# Editing a nanobody against a GIY-YIG nuclease superfamily protein

The target is a GIY-YIG nuclease superfamily protein from Kingella negevensis; the chain shown may be one domain of it.

Target sequence: MWSVYLILCDDETLYCGITNNAPMRLIAHQSGKGARYTRMRGVKQMREIVSQLANRSEASKWEWTIKQMTRQEKWAFWESGVVAHTETPNK

Starting nanobody: QVQLQESGGGLVQAGGSLRLSCAASGSTDSIVATGWYRQAPGKEREFVAGINNYGETNYADSVKGRFTISRDNDTVYLQMNSLKPEDTAVYYCAALVLPPPGRPGKAVYWGQGTQVTVSS

The two are predicted to dock like this:
């Protein structure tokens, strides 16, 4: 299962990424191996904002959409702490 | 498109209570969460409380135990108890929307705000 997440950086900017293993991805960011952006700005916290995505391709489309949000919009999602679940598919 | 209308603000003595309402209309099926935010003069807007479509809630530390967020259909409520002068602000509701994946779109819709004033 894939998710889209935000990282709150030490300079209070928000970085958007995707993962299928959020705990491991956070560790990578914290150790400076996640992305240049977060290495240069530091990592305070990670929050998933879209979860339960079936594959990487779907997650990448959501990542693109979230990256188009303004800072104010990303901050509103971040502050709320809510996670969007795009599915509970009828199976 | 989503429109939001806040109501229920006013003047109240410290220790009192108010109940804010946020009525949503338009494309309300696209809303993934509704939140209350507040802004005092000269300060940045801050998150107060939020509720998602699954009924999960989140609160700012400064209001936990005093404020309760709830939803009934397309109306979200904020019950504010034990009010303090520090709670004085314009309260805004916001509808958080996820645009379709791979497409741009407006992700947050704001109401016009309702004033809450808590006197000592």
């Amino acid at each position: 299962m894939w998710s889209v997440y935000l990282i709150l950086c030490d300079d209070e900017t928000l970085y958007c990424g995707i993962t299928n293993n959020a705990p491991m991805r956070l560790i990578a960011h914290q150790s400076g191996k996640g992305a240049r952006y977060t290495r240069m700005r530091g990592v305070k916290q990670m929050r998933e904002i879209v979860s339960q995505l079936a594959n990487r391709s779907e997650a990448s489309k959501w990542e693109w959409t979230i990256k188009q949000m303004t800072r104010q919009e990303k901050w509103a999602f971040w502050e709320s702490g809510v996670v969007a679940h795009t599915e509970t598919p009828n199976k | 498109q989503v429109q939001l209308q806040e109501s229920g603000g006013g003047l109240v003595q410290a220790g009192g209570s108010l109940r804010l309402s946020c009525a949503a209309s338009g494309s309300t099926d696209s809303i993934v969460a509704t939140g209350w935010y507040r802004q005092a003069p000269g300060k940045e807007r801050e998150f107060v409380a939020g509720i998602n479509n699954y009924g999960e809630t989140n609160y700012a530390d400064s209001v936990k135990g005093r404020f309760t967020i709830s939803r009934d259909n397309d109306t979200v409520y904020l019950q504010m108890n034990s009010l303090k002068p520090e709670d004085t602000a314009v309260y805004y509701c916001a509808a958080l929307v996820l645009p379709p994946p791979g497409r741009p779109g407006k992700a947050v819709y704001w109401g016009q705000g309702t004033q809450v004033t808590v006197s000592s």

Residues are numbered sequentially along each chain. Every structure and every outcome below is computed: a model's view of the interface decides how each design fares, and no assay has tested any of them.

1. The first design makes two edits, A33I in CDR1 and Y54W in CDR2. The A33I, Y54W variant is predicted to gain a great deal of affinity for the target, and both edits carry forward. A33 has only slight contact with the target's V82, while I33 lies against F77, V82 and A84. Y54 rests on H85 and its side chain hydrogen-bonds to that residue's backbone; W54 covers H85 and P89 and bonds to the backbone of E87 instead. Larger nonpolar and aromatic surfaces probably suit these patches, though the two edits are not separated here.

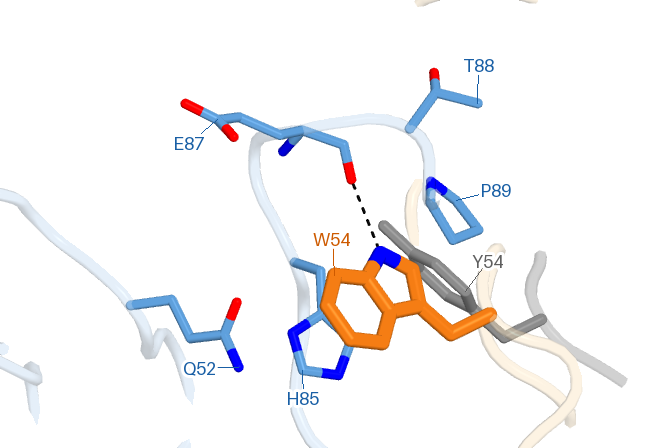
Close-up of Y54W with target residues H85, E87, T88 and P89; the old side chain is gray, the new one orange and the target blue. Each close-up shows one of several predicted models, with close polar atoms joined by dashes; the discussion ignores those that don't recur across predictions.

2. Next come G50Q in CDR2 with P100I and V108F in CDR3. G50Q, P100I, V108F, applied to this binder, is predicted to yield a much looser binder of the target, so the incumbent stands. Before the edits, G50 sits lightly near V82, the backbone of P100 hydrogen-bonds to T65, and V108 rests on E73. The model places none of the three new residues confidently, so there are no new contacts to read. One possible reason is that the larger side chains at 50 and 108 do not fit, but the design cannot say which edit does the harm.

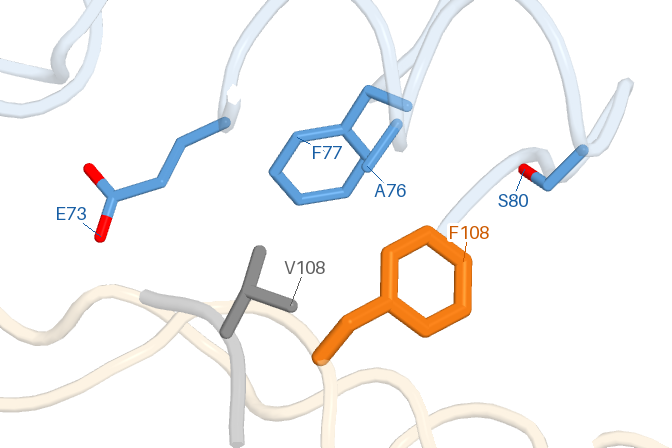
Close-up of V108F with target residues E73, A76, F77 and S80.

3. This design combines I33G in CDR1, N53S in CDR2 and L98M in CDR3. If the incumbent is edited by I33G, N53S, L98M, it is expected to bind the target less strongly, and the edits are dropped. I33 covers F77, V82 and A84; G33 keeps only a light touch on V82. The N53 side chain gives up a hydrogen bond to the backbone of H85, and S53 rests on P89. M98 still reaches V50, W62 and F77, adds I66 and loses A84. The lost nonpolar surface at 33 may contribute, but the three effects are entangled.

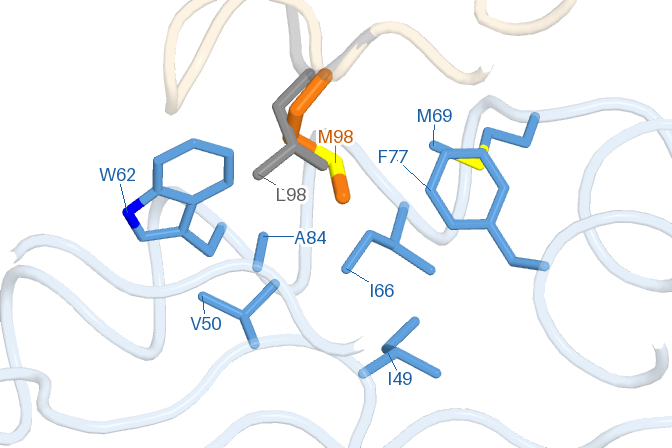
Close-up of L98M with target residues V50, W62, I66, M69, F77 and A84.

4. Two edits follow, N52S in CDR2 and V108G in CDR3. The N52S, V108G variant is predicted to lose much of its affinity for the target, and the incumbent is unchanged. N52 lies against V82 and its side chain hydrogen-bonds to the backbone of V83; the shorter S52 keeps V82 but not the bond. V108 rests on E73, whereas G108, with no side chain, meets E73 only through a backbone hydrogen bond. Both edits shrink a side chain at the interface, a plausible shared cost.

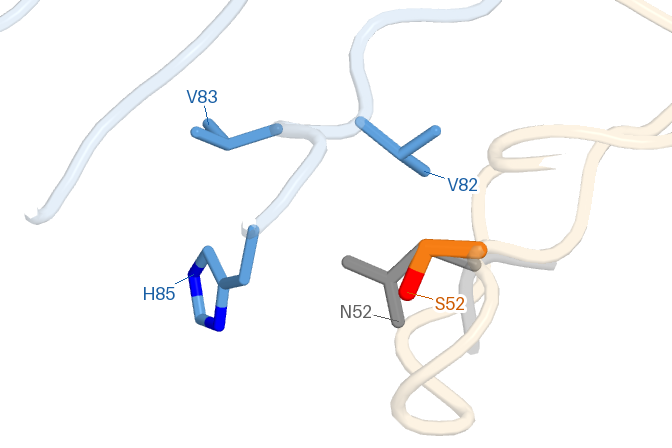
Close-up of N52S with target residues V82, V83 and H85.

5. K106N is a single edit near the end of CDR3. K106N, applied to this binder, is predicted to yield a tighter binder of the target, and N106 joins the incumbent. Both K106 and N106 only graze E73. Nearby, the P99 backbone gains a hydrogen bond to T65, but backbone bonds from P100 to T65 and from G102 to K61 disappear. The contacts do not explain the gain, especially as a positive lysine near a negative glutamate would normally look favorable.

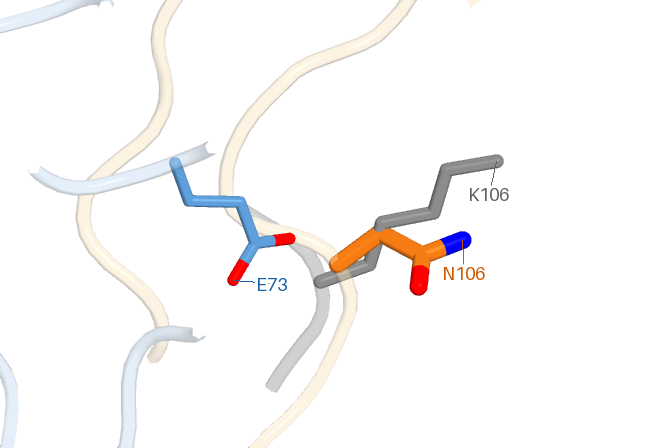
Close-up of K106N with target residue E73.

6. L98M now stands alone, in the middle of CDR3. If the incumbent is edited by L98M, it is predicted to bind the target far less strongly, and L98 stays. L98 sits among V50, on a strand, and W62 and F77, on helices. M98 keeps all three and adds I66 and M69, so its own contacts do not account for the loss. Elsewhere, V32 and I33 come away from F77, and the P99 backbone loses its bond to T65. Methionine's longer, more flexible chain may disturb the surrounding packing.

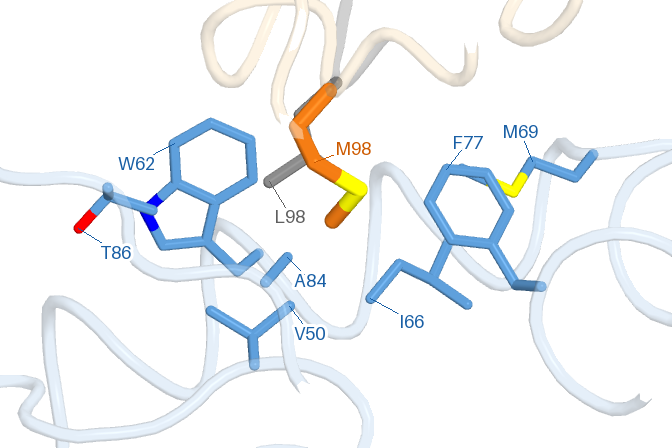
Close-up of L98M with target residues V50, W62, I66, M69, F77 and A84.

7. V32L enlarges a CDR1 side chain. The V32L variant is predicted to lose much of its affinity for the target, and V32 is kept. V32 lies against F77 and A84, while L32 touches only A84; L98 also loses V50. Both residues are nonpolar, so the difference is probably one of size and shape, with the bulkier leucine fitting less well.

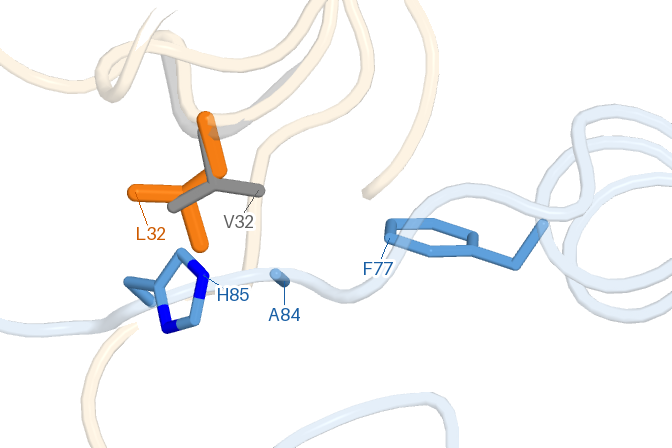
Close-up of V32L with target residues F77, A84 and H85.

8. N106T returns to the CDR3 position beside E73. N106T, applied to this binder, is predicted to yield a binder equivalent to the incumbent, which remains N106. Asparagine and threonine both make only slight contact with E73, and no other contact changes. Both are small, uncharged and polar, which may be why the model hardly distinguishes them.

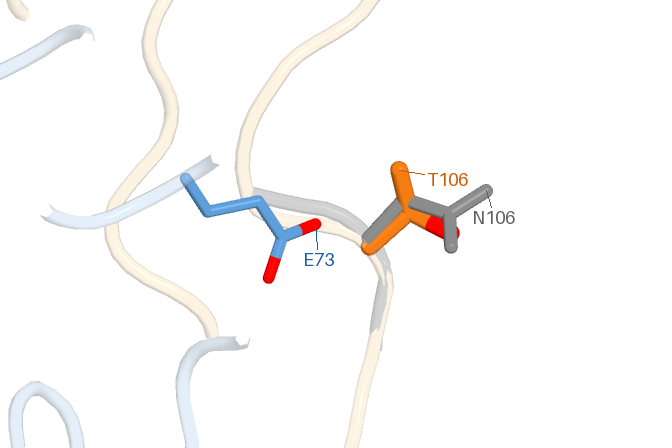
Close-up of N106T with target residue E73.

9. Three edits arrive together: N53I and W54Y in CDR2, and L98P in CDR3. If the incumbent is edited by N53I, W54Y, L98P, it is expected to bind the target far less strongly, and none is kept. I53 touches the loop from H85 to P89 as lightly as N53 did. Y54 still covers H85 and P89 and keeps the side-chain hydrogen bond to the backbone of E87. The clearest change is at 98, where leucine meets V50, W62 and F77 but proline meets only W62. That lost nonpolar contact is a likely contributor, not an isolated cause.

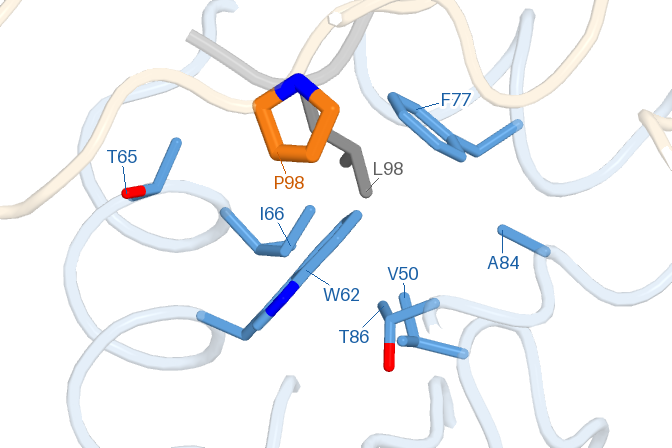
Close-up of L98P with target residues V50, W62, T65, I66 and F77.

10. W54Y appears again, this time with L96F in CDR3. The W54Y, L96F variant is predicted to lose much of its affinity for the target, and the incumbent holds. W54 spans H85 and P89 and bonds to the backbone of E87; Y54 retains only H85. F96 rests on A76 and F77 just as L96 does, yet L98 and V32 both lose F77. The smaller aromatic ring at 54 covers less of the loop, which may matter, but L96F could share the cost.

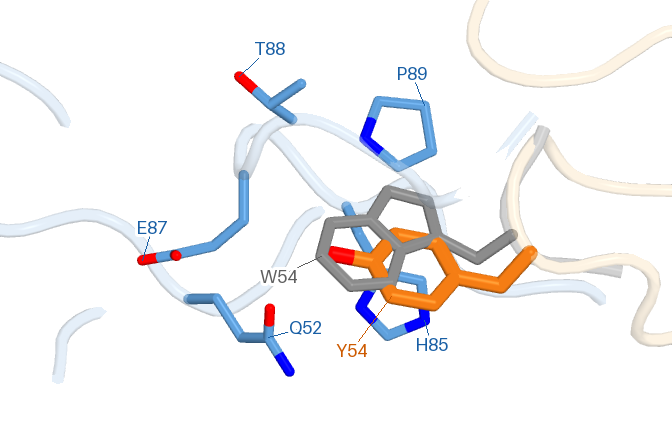
Close-up of W54Y with target residues H85, E87, T88 and P89.

11. V108P is a single edit late in CDR3. V108P, applied to this binder, is predicted to yield a much looser binder of the target, so V108 remains. Valine rests on the helix residues E73 and A76; proline keeps E73 and loses A76. V32 also loses F77, and the P99 backbone bond to T65 goes. Proline's rigid ring probably constrains the loop in a way valine does not.

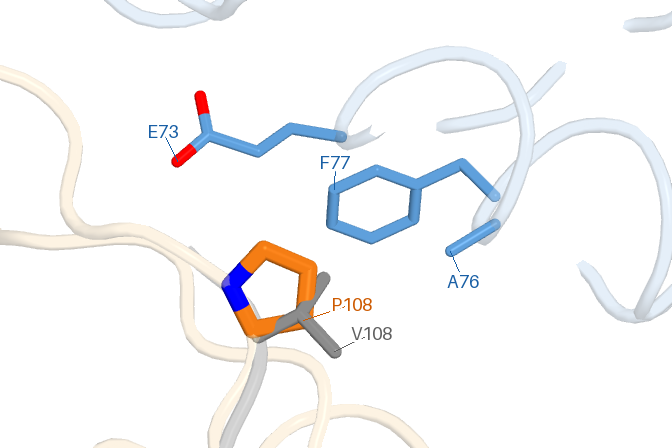
Close-up of V108P with target residues E73, A76 and F77.

12. This design makes N53D and T57L in CDR2 and G102Y in CDR3. If the incumbent is edited by N53D, T57L, G102Y, it is predicted to bind the target more strongly, and all three edits carry forward. D53 settles against P89, where N53 had only light contacts. L57, like T57, merely grazes V82. G102 scarcely meets W64, while Y102 lies across K61 and W64. The new aromatic surface is the most visible gain, though the edits are not tested separately.

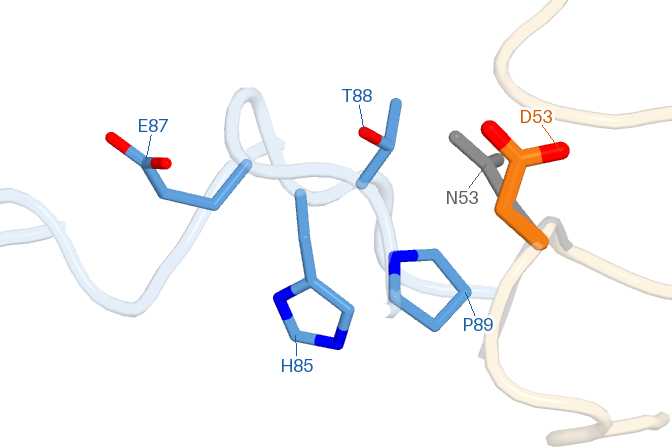
Close-up of N53D with target residues H85, E87, T88 and P89.

13. I33S tests the CDR1 position alone. The I33S variant is predicted to lose much of its affinity for the target, and I33 stays. Isoleucine covers F77, V82 and A84; serine keeps only V82. A new salt bridge between D53 and the target's K91 does not make up for it. A small polar side chain probably suits this nonpolar patch poorly.

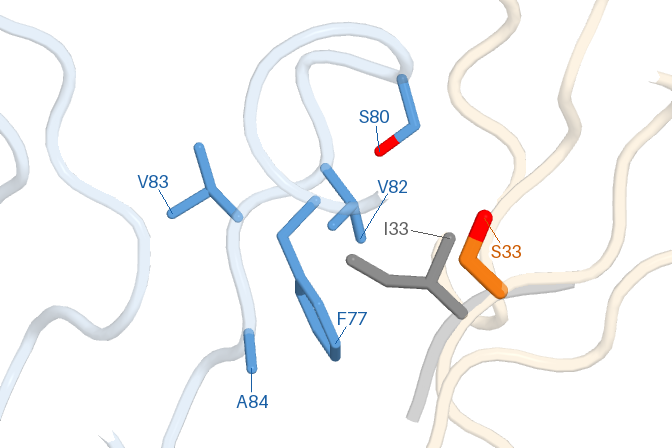
Close-up of I33S with target residues F77, V82, V83 and A84.

14. The next trio is I51N in CDR2 with L98M and P101M in CDR3. I51N, L98M, P101M, applied to this binder, is predicted to yield a much looser binder of the target, and the incumbent is unchanged. Residue 51 only grazes V82 before and after. M98 keeps W62 and gains T86 but loses V50 and F77, and M101 keeps K61 but loses W62. Flexible methionines may hold these nonpolar contacts less well, though no single edit can be blamed.

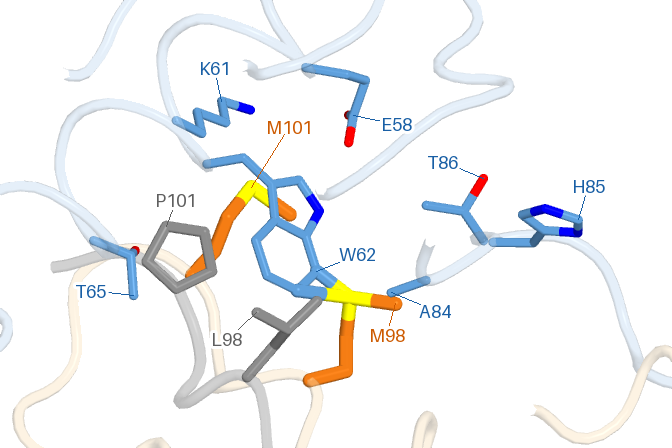
Close-up of L98M and P101M with target residues K61, W62, T65 and T86.

15. G50D places a charge in CDR2. If the incumbent is edited by G50D, it is predicted to bind the target far less strongly, and G50 is retained. Glycine sits lightly beside V82. The model does not place D50 confidently, so its contacts offer no explanation. A larger, charged side chain next to a valine is a plausible problem.

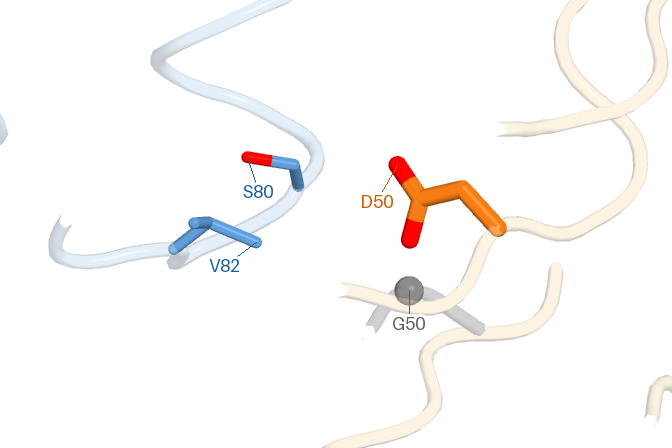
Close-up of G50D with target residues S80 and V82.

16. Two edits trim side chains to alanine: N52A in CDR2 and R103A in CDR3. The N52A, R103A variant is predicted to lose much of its affinity for the target, and neither is kept. N52 rests on V82 and its side chain bonds to the backbone of V83; A52 loses that bond and only grazes V82. Residue 103 touches W64 lightly either way. W54 also loses its bond to E87. Alanine's lack of a polar group at 52 is the likelier cost, but the pair is not separated.

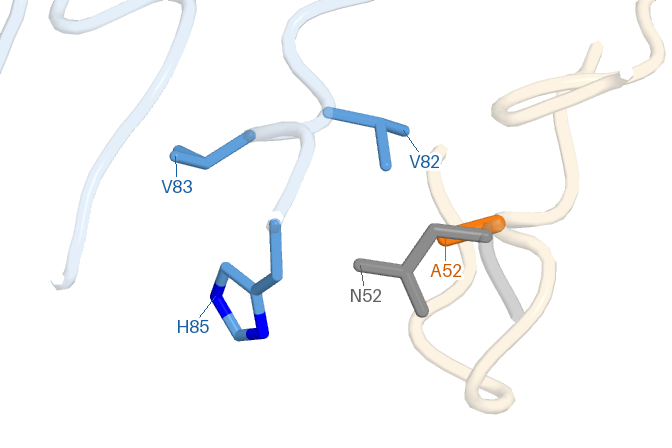
Close-up of N52A with target residues V82, V83 and H85.

17. N58D changes an amide to an acid at the edge of CDR2. N58D, applied to this binder, is predicted to yield a looser binder of the target, so N58 stays. The asparagine side chain hydrogen-bonds to the backbone of S80; aspartate loses that bond and rests on G81. The negative charge probably suits this spot less well than the neutral amide.

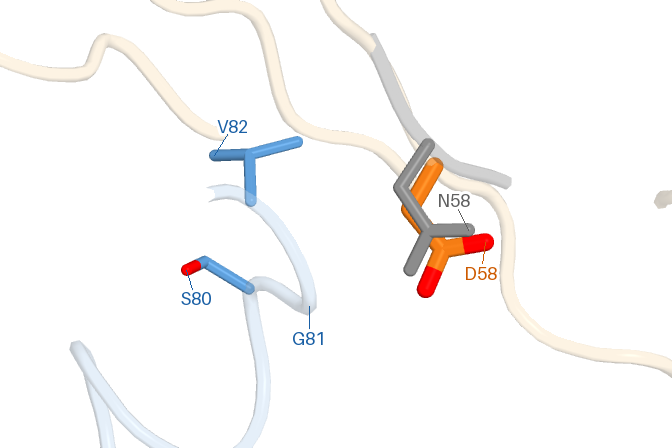
Close-up of N58D with target residues S80, G81 and V82.

18. P99L alters a CDR3 proline. If the incumbent is edited by P99L, it is predicted to bind the target far less strongly, and P99 is kept. The proline's backbone hydrogen-bonds to T65, on a target helix; L99 only brushes W62 and T65. Leucine is more flexible than proline, so the loop may no longer hold the shape that makes this bond.

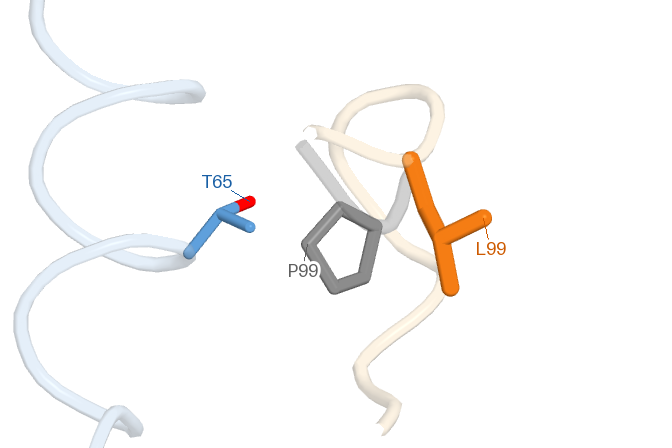
Close-up of P99L with target residue T65.

The overall best is the incumbent set by N53D, T57L, G102Y, which also carries A33I, Y54W and K106N. It is predicted to bind far more strongly than the starting nanobody.

Final nanobody: QVQLQESGGGLVQAGGSLRLSCAASGSTDSIVITGWYRQAPGKEREFVAGINDWGELNYADSVKGRFTISRDNDTVYLQMNSLKPEDTAVYYCAALVLPPPYRPGNAVYWGQGTQVTVSS

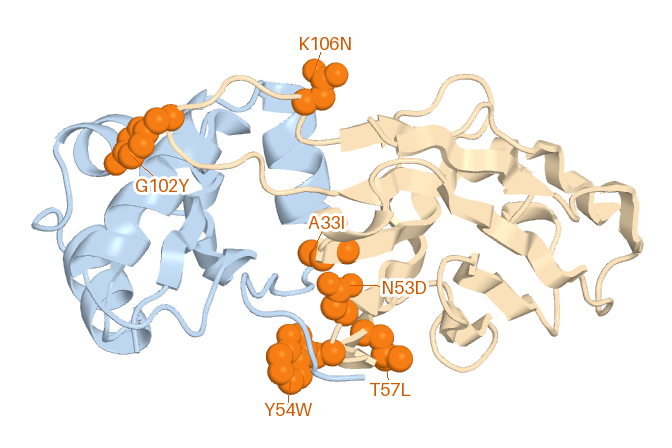
The whole final complex, with the target pale blue, the binder pale orange and the side chains that differ from the start shown as orange spheres.

What does this target want from a binder? The predictions favor a nonpolar core facing F77, V82, A84, V50 and W62. Position 33 favors isoleucine: serine alone costs much, and glycine fares poorly in company. Position 32 favors valine over leucine, and 98 favors leucine over methionine, so fit matters as well as greasiness. Valine is also favored at 108, where proline alone is costly and phenylalanine and glycine appear only in losing combinations.

Around H85 to P89, a broad aromatic at 54 looks best. Tryptophan arrives in a winning pair and tyrosine returns only in losing groups, so the evidence is suggestive. Tyrosine at 102, against K61 and W64, is promising with the same caveat.

Polar side chains pay where they reach the target's backbone. N58 does so at S80, and aspartate is a poorer substitute. N52 does so at V83, though its replacements were never tested alone. At 106, a small neutral polar residue is favored over lysine, for reasons the contacts leave open.

Finally, the predictions favor keeping G50 and P99. Avoid bulk or charge at 50, a flexible replacement for the proline at 99, and polar or undersized side chains facing the nonpolar core.